# Mutations at the interface of an antibody Fv with a sugar diacid recognition domain protein

The target is a sugar diacid recognition domain-containing protein from Enterobacterales, and the sequence used may represent a single domain of it.

Target sequence: MIITTALANEIVARAMAIIHHNVNVIDHHGQIIASGERHRIGEQHEVAREVIRTGKRICINNAAEAARFHNVHPGITHPIIYDDRVVMLVGISGDPAALSRYAELSVLTAELLVRPALEMRET

Starting Fv: VH: QVQLQESGPGLVKPSETLSLTCSVSGASITDGSWIWIRQPAGKGLEWIGRFDYDLGPEYNPSLRSRVTMSVDTSKNQFSLKLTSVTAADTAVYYCARSLHDRRINIRRQYWGQGTLVTVSS VL: DIQMTQSPATLSASVGDRVSITCRASQSVDFYVAWYQQKPGKAPKLLIYKASNLASGVPSRFSGSGSGSEFTLTISSLQPDDFAIYYCQQTLFIDKTFGQGTKVEIK

Here is the predicted structure of the unmutated complex.
């Protein structure tokens, strides 16, 4: 695993200090590896798997849309891209219409923490 | 000097599997990103997929159901399989390596010469 | 699906001319655009990555600019070796879409 549990937990902690919504860190296999909701760790995230497949972020706007997927809540699922590839994802729970700027901040937080770790594995 | 060479059958029958191998010298298949791209005669380029040793494959969604990429580290080879081929799969197939040299912060790419695969009955 | 639309389709120019090729994405790709050069019978050659960075071994007369949905490849003083087909590629979304190509030919 390129993204360690310690790094994933730091991303969640720093993002949630800024925003007051649950944040999930999801690996490139679609597994939640860190979350503000600890019971979610280890679950497969079906929307994240679709984002990995397409490279496009996905918004789930309400419970009805979420119900079409297993273990998915309303929110935004956003890929983190390094060297033109999805290397992890950040999920933020809540109403996507209200979350857009918070999603941008969480993605930036993840990118800033992840990029040095990925660059070290290449040396 | 890094060198890449595509090999495989030039002719494949419809509904069968197209199999190509990229043989690599001068670099380890475990380092960098390994890419397949194709080009039908007189047309543009199509990205097929990429393989990073630590992350595994990533495929173009238009081909995902039919494409598999793999590596053989003992032979230092990177392979492509495309199932259920039709005439639309006739193209020149290129393998390529892409890496970012962090010491001087520059991207390098290495390409095979390309191999024509014709799908015909 | 992301569409990458290049213009012009063909560009006639003389050695020494400054030429520009544009590429428009159907939605924002941030700075994730690459440019390639291809000559007949040859593999593509990477010129530019992440909109504006020169790849290894690429002459400084090549430059790239743009972000979001509109990108430009510029050749500041066209050389005989530069007559080729040029492709843009978006590299943000997983389909990694190429533009349809721009042929640069001798006037």
């Amino acid at each position: 695993m390129i993204i360690t549990t310690a790094l994933a937990n730091e991303i969640v902690a720093r993002a949630m200090a800024i925003i007051h919504h649950n944040v999930n860190v999801i690996d490139h296999h679609g597994q939640i590896i860190a979350s503000g909701e600890r019971h979610r760790i280890g679950e497969q995230h079906e929307v994240a798997r679709e984002v990995i497949r397409t490279g496009k972020r996905i918004c789930i706007n309400n419970a009805a849309e979420a119900a079409r997927f297993h273990n998915v809540h309303p929110g935004i699922t956003h890929p983190i891209i390094y060297d033109d590839r999805v290397v992890m994802l950040v999920g933020i729970s809540g109403d996507p219409a209200a979350l857009s700027r918070y999603a941008e901040l969480s993605v930036l937080t993840a990118e800033l923490l992840v990029r040095p770790a990925l660059e070290m594995r290449e040396t | 000097q890094v060198q890449l060479q595509e090999s495989g059958p030039g002719l494949v029958k419809p509904s069968e599997t197209l199999s190509l191998t990229c043989s690599v010298s001068g670099a380890s298949i475990t380092d960098g990103s390994w890419i397949w791209i194709r080009q039908p005669a007189g047309k543009g380029l199509e990205w097929i997929g990429r393989f990073d040793y630590d992350l595994g494959p990533e495929y173009n969604p238009s081909l995902r159901s039919r494409v598999t990429m793999s590596v053989d580290t003992s032979k230092n080879q990177f392979s492509l399989k495309l199932t259920s081929v039709t005439a639309a799969d006739t193209a020149v197939y290129y393998c390529a390596r892409s890496l970012h040299d962090r010491r001087i912060n520059i991207r390098r790419q290495y390409w095979g010469q390309g191999t024509l695969v014709t799908v015909s009955s | 699906d992301i569409q990458m639309t290049q213009s012009p389709a063909t560009l006639s120019a003389s050695v020494g001319d400054r030429v520009s090729i544009t590429c428009r994405a159907s939605q924002s790709v941030d700075f994730y655009v690459a440019w390639y050069q291809q000559k007949p019978g040859k593999a593509p050659k990477l010129l530019i990555y992440k909109a504006s960075n020169l790849a290894s071994g690429v002459p400084s007369r090549f430059s790239g600019s743009g972000s979001g949905s509109e990108f430009t490849l510029t050749i500041s003083s066209l050389q005989p070796d530069d007559f080729a087909i040029y492709y843009c590629q978006q590299t943000l979304f997983i389909d990694k879409t190429f533009g349809q190509g721009t042929k640069v030919e001798i006037k």

The site centres on target Asp83, Asp84 and Arg85, with nonpolar surface at Ile81 and Val87. Around them lie Ile2, His28, the segment from Arg53 to Lys56, and a helix bearing Leu118, Glu119, Arg121 and Glu122. Binder residues are labelled VH or VL throughout, and unlabelled residues belong to the target. Numbering is sequential along each chain.

All structures are computer models, and every effect on binding is estimated from them rather than measured. Each step mutates the reference, the best design so far, which is initially the starting Fv.

## Step 1: VH Asp54Leu/VL Thr91His/VL Ile94Leu

With VH Asp54Leu/VL Thr91His/VL Ile94Leu, predicted affinity decreases sharply. In the reference, VH Asp54 forms a salt bridge with Arg121, VL Thr91 hydrogen-bonds to Asp84, and VL Ile94 lies against Arg53 and Thr54. The variant cannot be placed reliably on the target, so its contacts are unknown and no single mutation can be blamed. The starting Fv remains the reference.

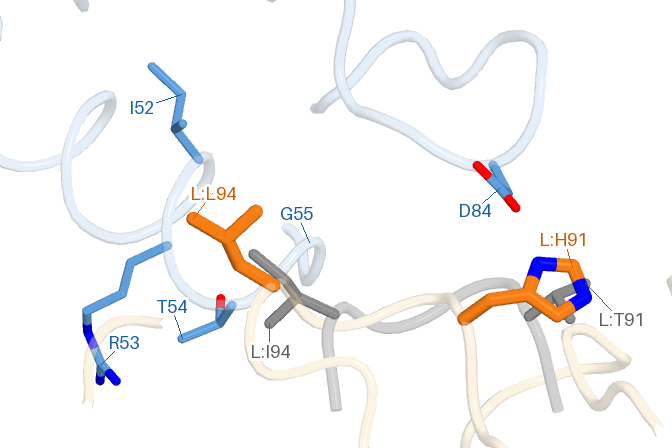
VL Ile94Leu and VL Thr91His near target Ile52 to Gly55 and Asp84, with old side chains in gray, new ones in orange and target residues in blue. Here and below, any dashes link polar atoms that lie close in one sampled model; only those that persist from model to model count as bonds in the text.

## Step 2: VH Arg102Pro

VH Arg102Pro, in CDR-H3, produces a large increase in predicted affinity. The arginine hydrogen-bonds to Tyr82, pairs with Glu122 and rests on Glu119, whereas proline keeps only the Glu119 contact. Elsewhere, VL Ser28 gains a backbone hydrogen bond to Lys56 and VL Leu92 meets Gly55 and Lys56, while VH Arg50 loses its bond to the Asp84 backbone. Proline restricts backbone motion and may hold the loop in a shape that seats the whole Fv better. The mutation is carried forward.

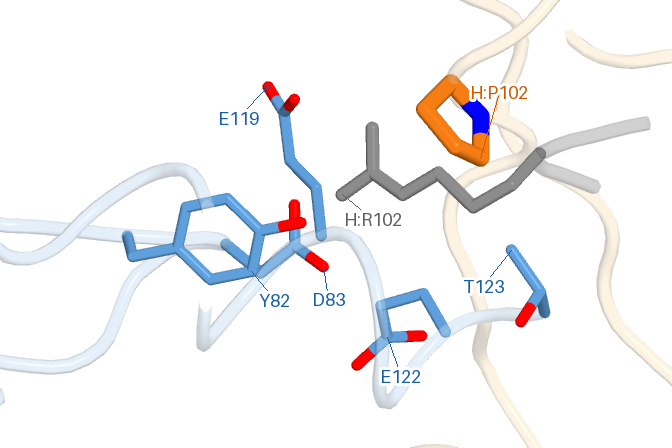
VH Arg102Pro with target Tyr82, Asp83, Glu119, Glu122 and Thr123.

## Step 3: VH Leu99Tyr

For VH Leu99Tyr, also in CDR-H3, predicted affinity increases. Leucine only grazes Glu122, but tyrosine packs against it, and neighbouring VH His100 comes into contact with Asp83. The longer aromatic side chain probably closes a gap beside the helix, with a hydroxyl suited to the polar surroundings. This variant becomes the reference.

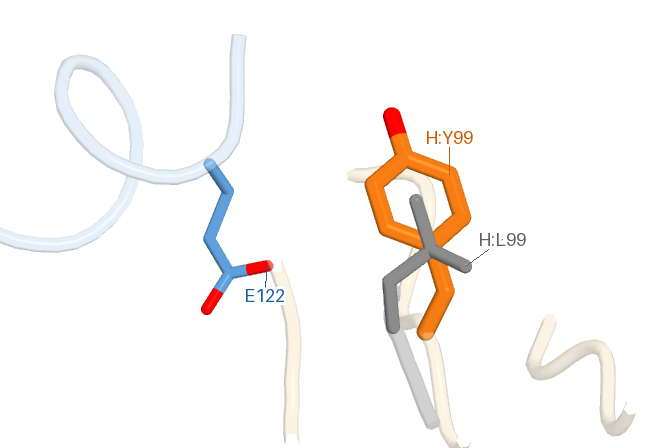
VH Leu99Tyr beside target Glu122.

## Step 4: VL Ile94Tyr

VL Ile94Tyr greatly decreases predicted affinity. This CDR-L3 isoleucine now sits against Arg53, and their backbones share a hydrogen bond. With tyrosine, no dependable binding arrangement emerges. The ring may be too bulky for such a close backbone approach. Leucine here also belongs to an unfavourable variant in step 1, although other mutations accompany it. Isoleucine stays.

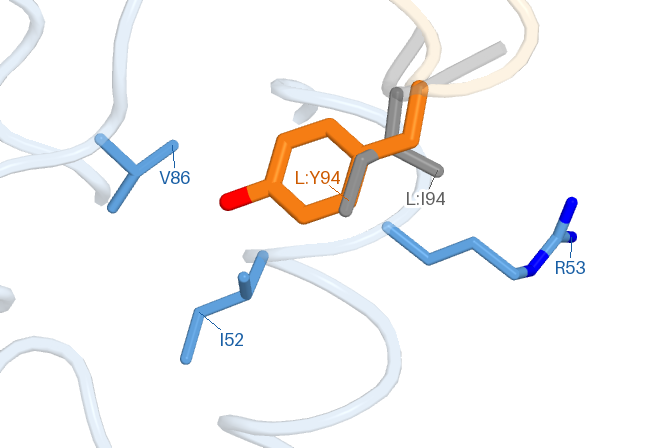
VL Ile94Tyr, superimposed on the earlier design's pose, with target Ile52, Arg53 and Val86.

## Step 5: VH His100Arg

After VH His100Arg in CDR-H3, predicted affinity decreases. Arginine trades the histidine's contact with Asp83 for a hydrogen bond to Tyr82 and a salt bridge with Glu122. However, VH Pro102 leaves Glu119 and VH Arg107 loses its salt bridge with Asp84. The new charge pair seems to come at the expense of the rest of the loop, and the reference is unchanged.

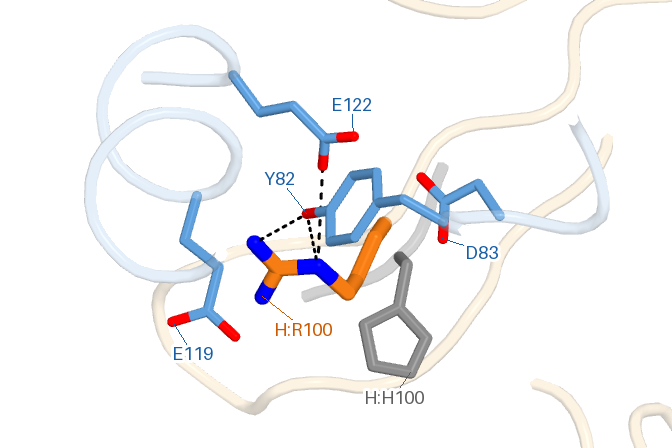
VH His100Arg with target Tyr82, Asp83, Glu119 and Glu122.

## Step 6: VH Asp31Thr/VH Leu55Phe/VL Phe93Ala

The combination VH Asp31Thr/VH Leu55Phe/VL Phe93Ala increases predicted affinity. In CDR-H2, VH Phe55 retains the leucine's packing against His28, Arg85 and Val87, gives up Ile2 and reaches Leu118. VH Thr31 remains marginal to the interface, like the aspartate before it, and VL Ala93 keeps contact with Thr54 but not Lys56.

Elsewhere, VH Gly32 gains a backbone hydrogen bond to Glu122, VH Asp52 pairs with Arg121 and VH Arg50 regains the Asp84 backbone, while VH His100 leaves Asp83. The phenyl ring plausibly fills the partly nonpolar patch better, but its contribution is not isolated. All three mutations enter the reference.

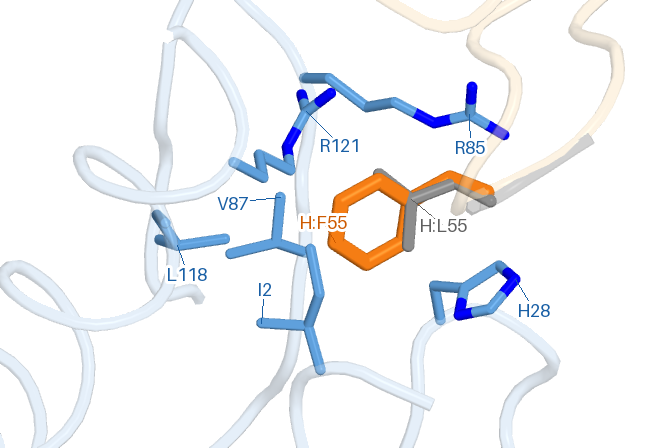
VH Leu55Phe among target Ile2, His28, Arg85, Val87, Leu118 and Arg121.

## Step 7: VH Asp54Glu

VH Asp54Glu leaves predicted affinity essentially unchanged. The longer CDR-H2 side chain gives up the salt bridge with Arg121, stays against Ile2, and adds contact with Met1 and a hydrogen bond to the Ile2 backbone. VH Phe55 also reaches Ile3. Gains and losses appear to balance, and aspartate is retained.

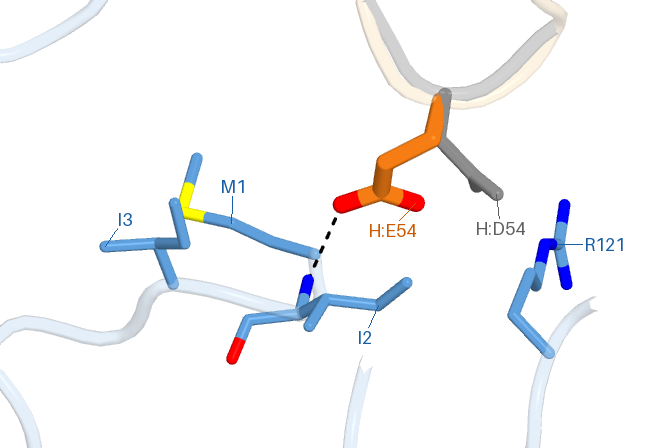
VH Asp54Glu with target Met1, Ile2, Ile3 and Arg121.

## Step 8: VH Asp52Tyr/VH Phe55Trp/VH Pro102Tyr

VH Asp52Tyr/VH Phe55Trp/VH Pro102Tyr causes a large decrease in predicted affinity. VH Tyr52 hydrogen-bonds to Glu122 in place of the aspartate's salt bridges with Arg85 and Arg121. VH Trp55 gains Ile2 but loses Leu118, and VH Tyr102 adds Tyr82 to the proline's contacts with Glu119 and Glu122. VH Gly32 and VH Pro57 lose backbone hydrogen bonds, and VH Tyr99 no longer packs against Glu122. Lost charge pairing, crowding and a more flexible CDR-H3 could each contribute. The set is discarded.

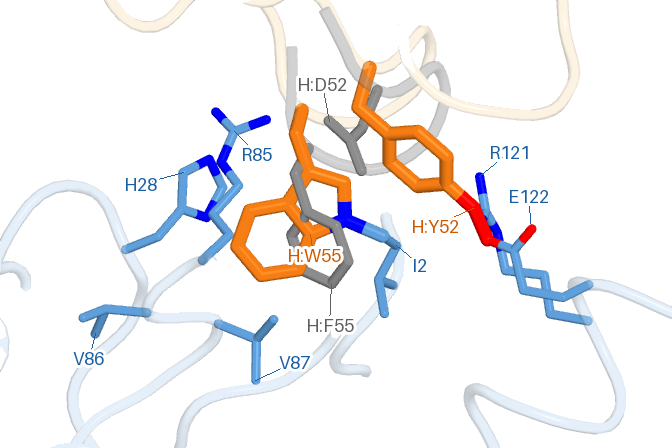
VH Phe55Trp and VH Asp52Tyr with target Ile2, His28, Arg85 to Val87, Arg121 and Glu122.

## Step 9: VL Ala93Gly

With VL Ala93Gly in CDR-L3, predicted affinity holds about steady. Alanine rests on Thr54, whereas glycine only brushes Arg53 and Thr54, which suggests that the methyl group contributes little. The reference keeps alanine.

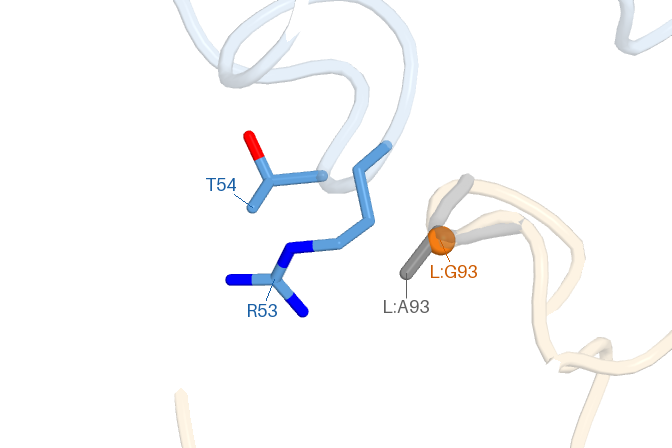
VL Ala93Gly beside target Arg53 and Thr54.

## Step 10: VH Pro57Arg/VH Tyr99Phe/VL Tyr32Asp

VH Pro57Arg/VH Tyr99Phe/VL Tyr32Asp decreases predicted affinity. VH Arg57 loses the proline's backbone hydrogen bond to Arg85 and finds no lasting partner. VH Phe99 still lies against Glu122 but lacks the hydroxyl that bonds to its backbone in the reference. In CDR-L1, VL Asp32 gives up the tyrosine's packing on Ile81, a nonpolar surface ill suited to a carboxylate. Hydrogen bonds from VH Gly32 and VL Thr91 also disappear. These losses cannot be weighed separately, and none of the mutations is kept.

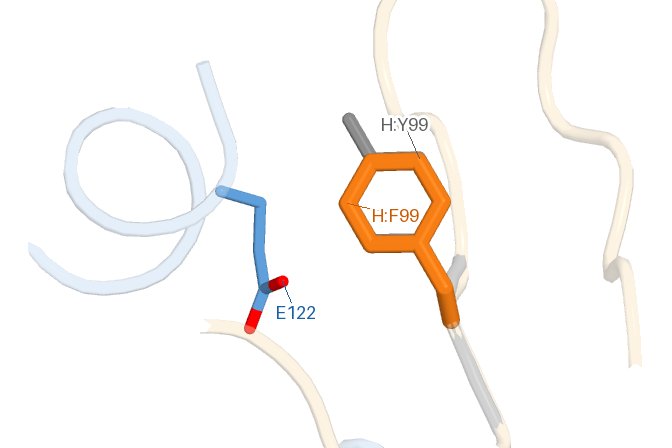
VH Tyr99Phe beside target Glu122.

## Step 11: VH Gly56Asp

VH Gly56Asp, in CDR-H2, has little effect on predicted affinity. The glycine's backbone hydrogen bond to Arg85 gives way to contact with His28 and a hydrogen bond to His29. VH Asp52 and VH Asp54 lose their salt bridges with Arg121, which instead bonds to the VH Tyr53 backbone, and VH Phe55 loses its backbone bond to His28. The loop apparently exchanges one polar network for a comparable one. Glycine stays.

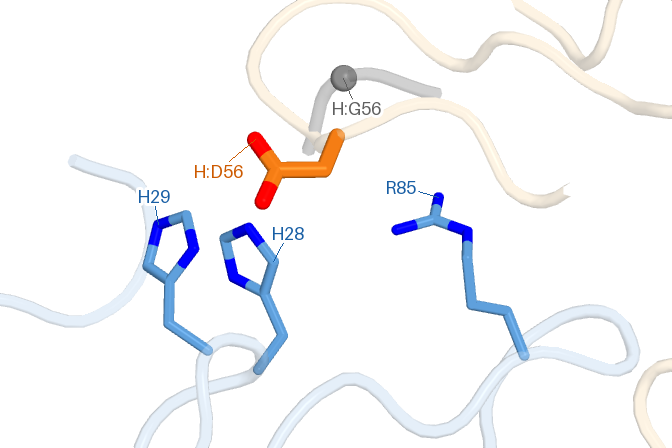
VH Gly56Asp with target His28, His29 and Arg85.

## Step 12: VL Lys96Asn

After VL Lys96Asn, predicted affinity is about the same. The CDR-L3 lysine hydrogen-bonds to the Asp84 backbone, while the shorter asparagine makes no persistent contact. VH Arg50 also loses its bond to Asp83, and VH Asp52 and VH Pro57 lose their polar links to Arg85. The contacts do not explain why these losses are tolerated. The mutation is not adopted.

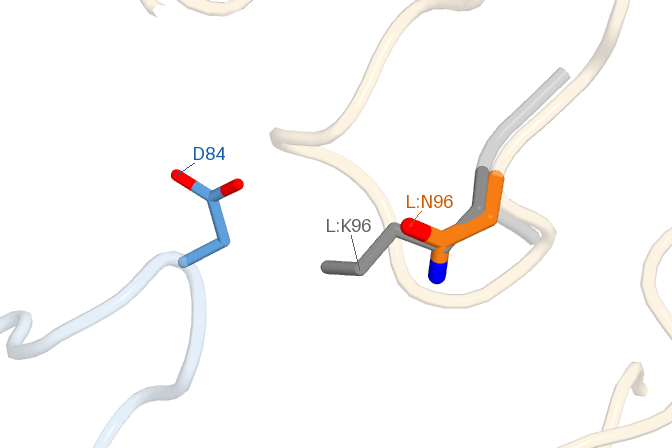
VL Lys96Asn beside target Asp84.

## Step 13: VH Gly32Gln/VH Arg50Gly/VH Phe55Trp

For VH Gly32Gln/VH Arg50Gly/VH Phe55Trp, predicted affinity decreases. VH Gln32, in CDR-H1, maintains a hydrogen bond to Glu122, and VH Trp55 extends the ring's packing to Ile2 and Ile3. VH Gly50, however, lacks the arginine's bonds to the Asp83 and Asp84 backbone and scarcely reaches Arg85. VH Asp52, VH Pro57 and VH Tyr99 also lose polar contacts. Removing the arginine is a plausible cause, but the tryptophan, also present in step 8, may contribute. The reference stands.

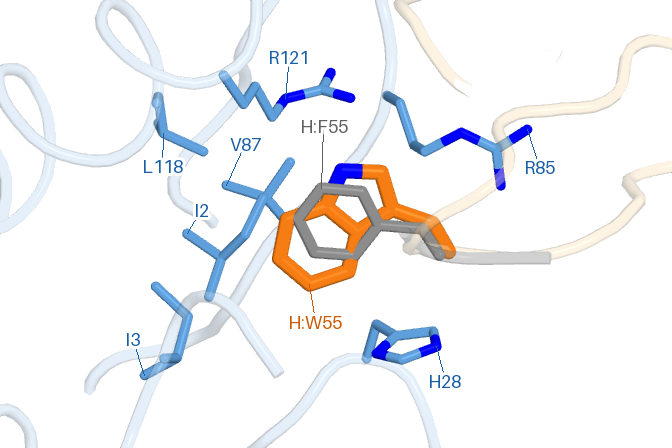
VH Phe55Trp among target Ile2, Ile3, His28, Arg85, Val87, Leu118 and Arg121.

## Step 14: VL Thr91Tyr

VL Thr91Tyr decreases predicted affinity steeply. Tyrosine at this CDR-L3 position still touches Asp84 but does not reproduce the threonine's hydrogen bond. VL Lys96 loses its bond to the Asp84 backbone, and VH Asp52 parts from Arg121 and approaches the like-charged Asp83. The large ring probably displaces the Fv from the acidic loop, so threonine is retained.

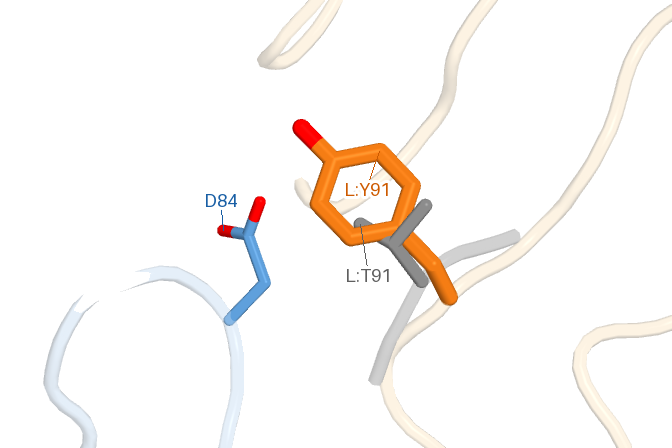
VL Thr91Tyr beside target Asp84.

## The resulting design

The best design is the reference from step 6, which carries VH Asp31Thr/Leu55Phe/Leu99Tyr/Arg102Pro and VL Phe93Ala. Its predicted affinity is far higher than that of the starting Fv, and its interface is modelled with confidence.

Final Fv: VH: QVQLQESGPGLVKPSETLSLTCSVSGASITTGSWIWIRQPAGKGLEWIGRFDYDFGPEYNPSLRSRVTMSVDTSKNQFSLKLTSVTAADTAVYYCARSYHDPRINIRRQYWGQGTLVTVSS VL: DIQMTQSPATLSASVGDRVSITCRASQSVDFYVAWYQQKPGKAPKLLIYKASNLASGVPSRFSGSGSGSEFTLTISSLQPDDFAIYYCQQTLAIDKTFGQGTKVEIK

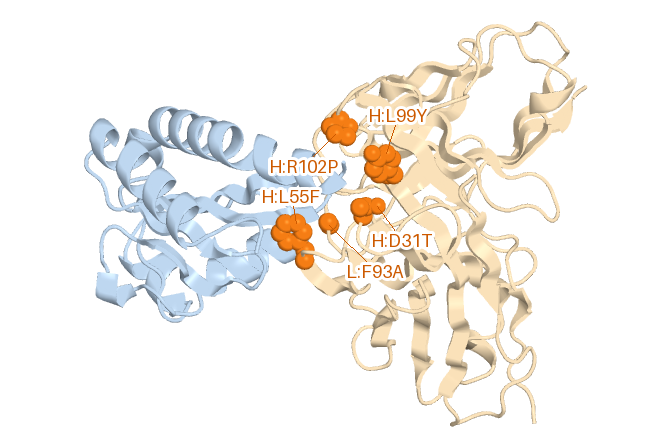
The final complex, with the target in pale blue, the binder in pale orange and side chains that differ from the start as orange spheres.

## What this target wants from a binder

At the centre of the site, the predictions favor complementary polar groups: a small hydrogen-bonding side chain at VL 91 for Asp84, arginines at VH 50 and VH 107 for the acidic loop, and aspartate at VH 52 facing Arg85. The evidence is most direct for VL Thr91.

Around this centre, they favor proline at VH 102 and tyrosine at VH 99 against the helix, and isoleucine at VL 94 against Arg53. Phenylalanine at VH 55, over Val87 and Leu118, and tyrosine at VL 32, on Ile81, also appear suitable, although both are tested only in combinations. VH 54, VH 56, VL 93 and VL 96 tolerate the single mutations tried.

The predictions argue against tyrosine at VL 91 or VL 94, arginine at VH 100 or VH 102 and, less certainly, tryptophan at VH 55. Both CDR-H3 arginines pair with Glu122 yet give lower predicted affinity than the residues retained there, which suggests that loop fit matters more at this helix than an added salt bridge.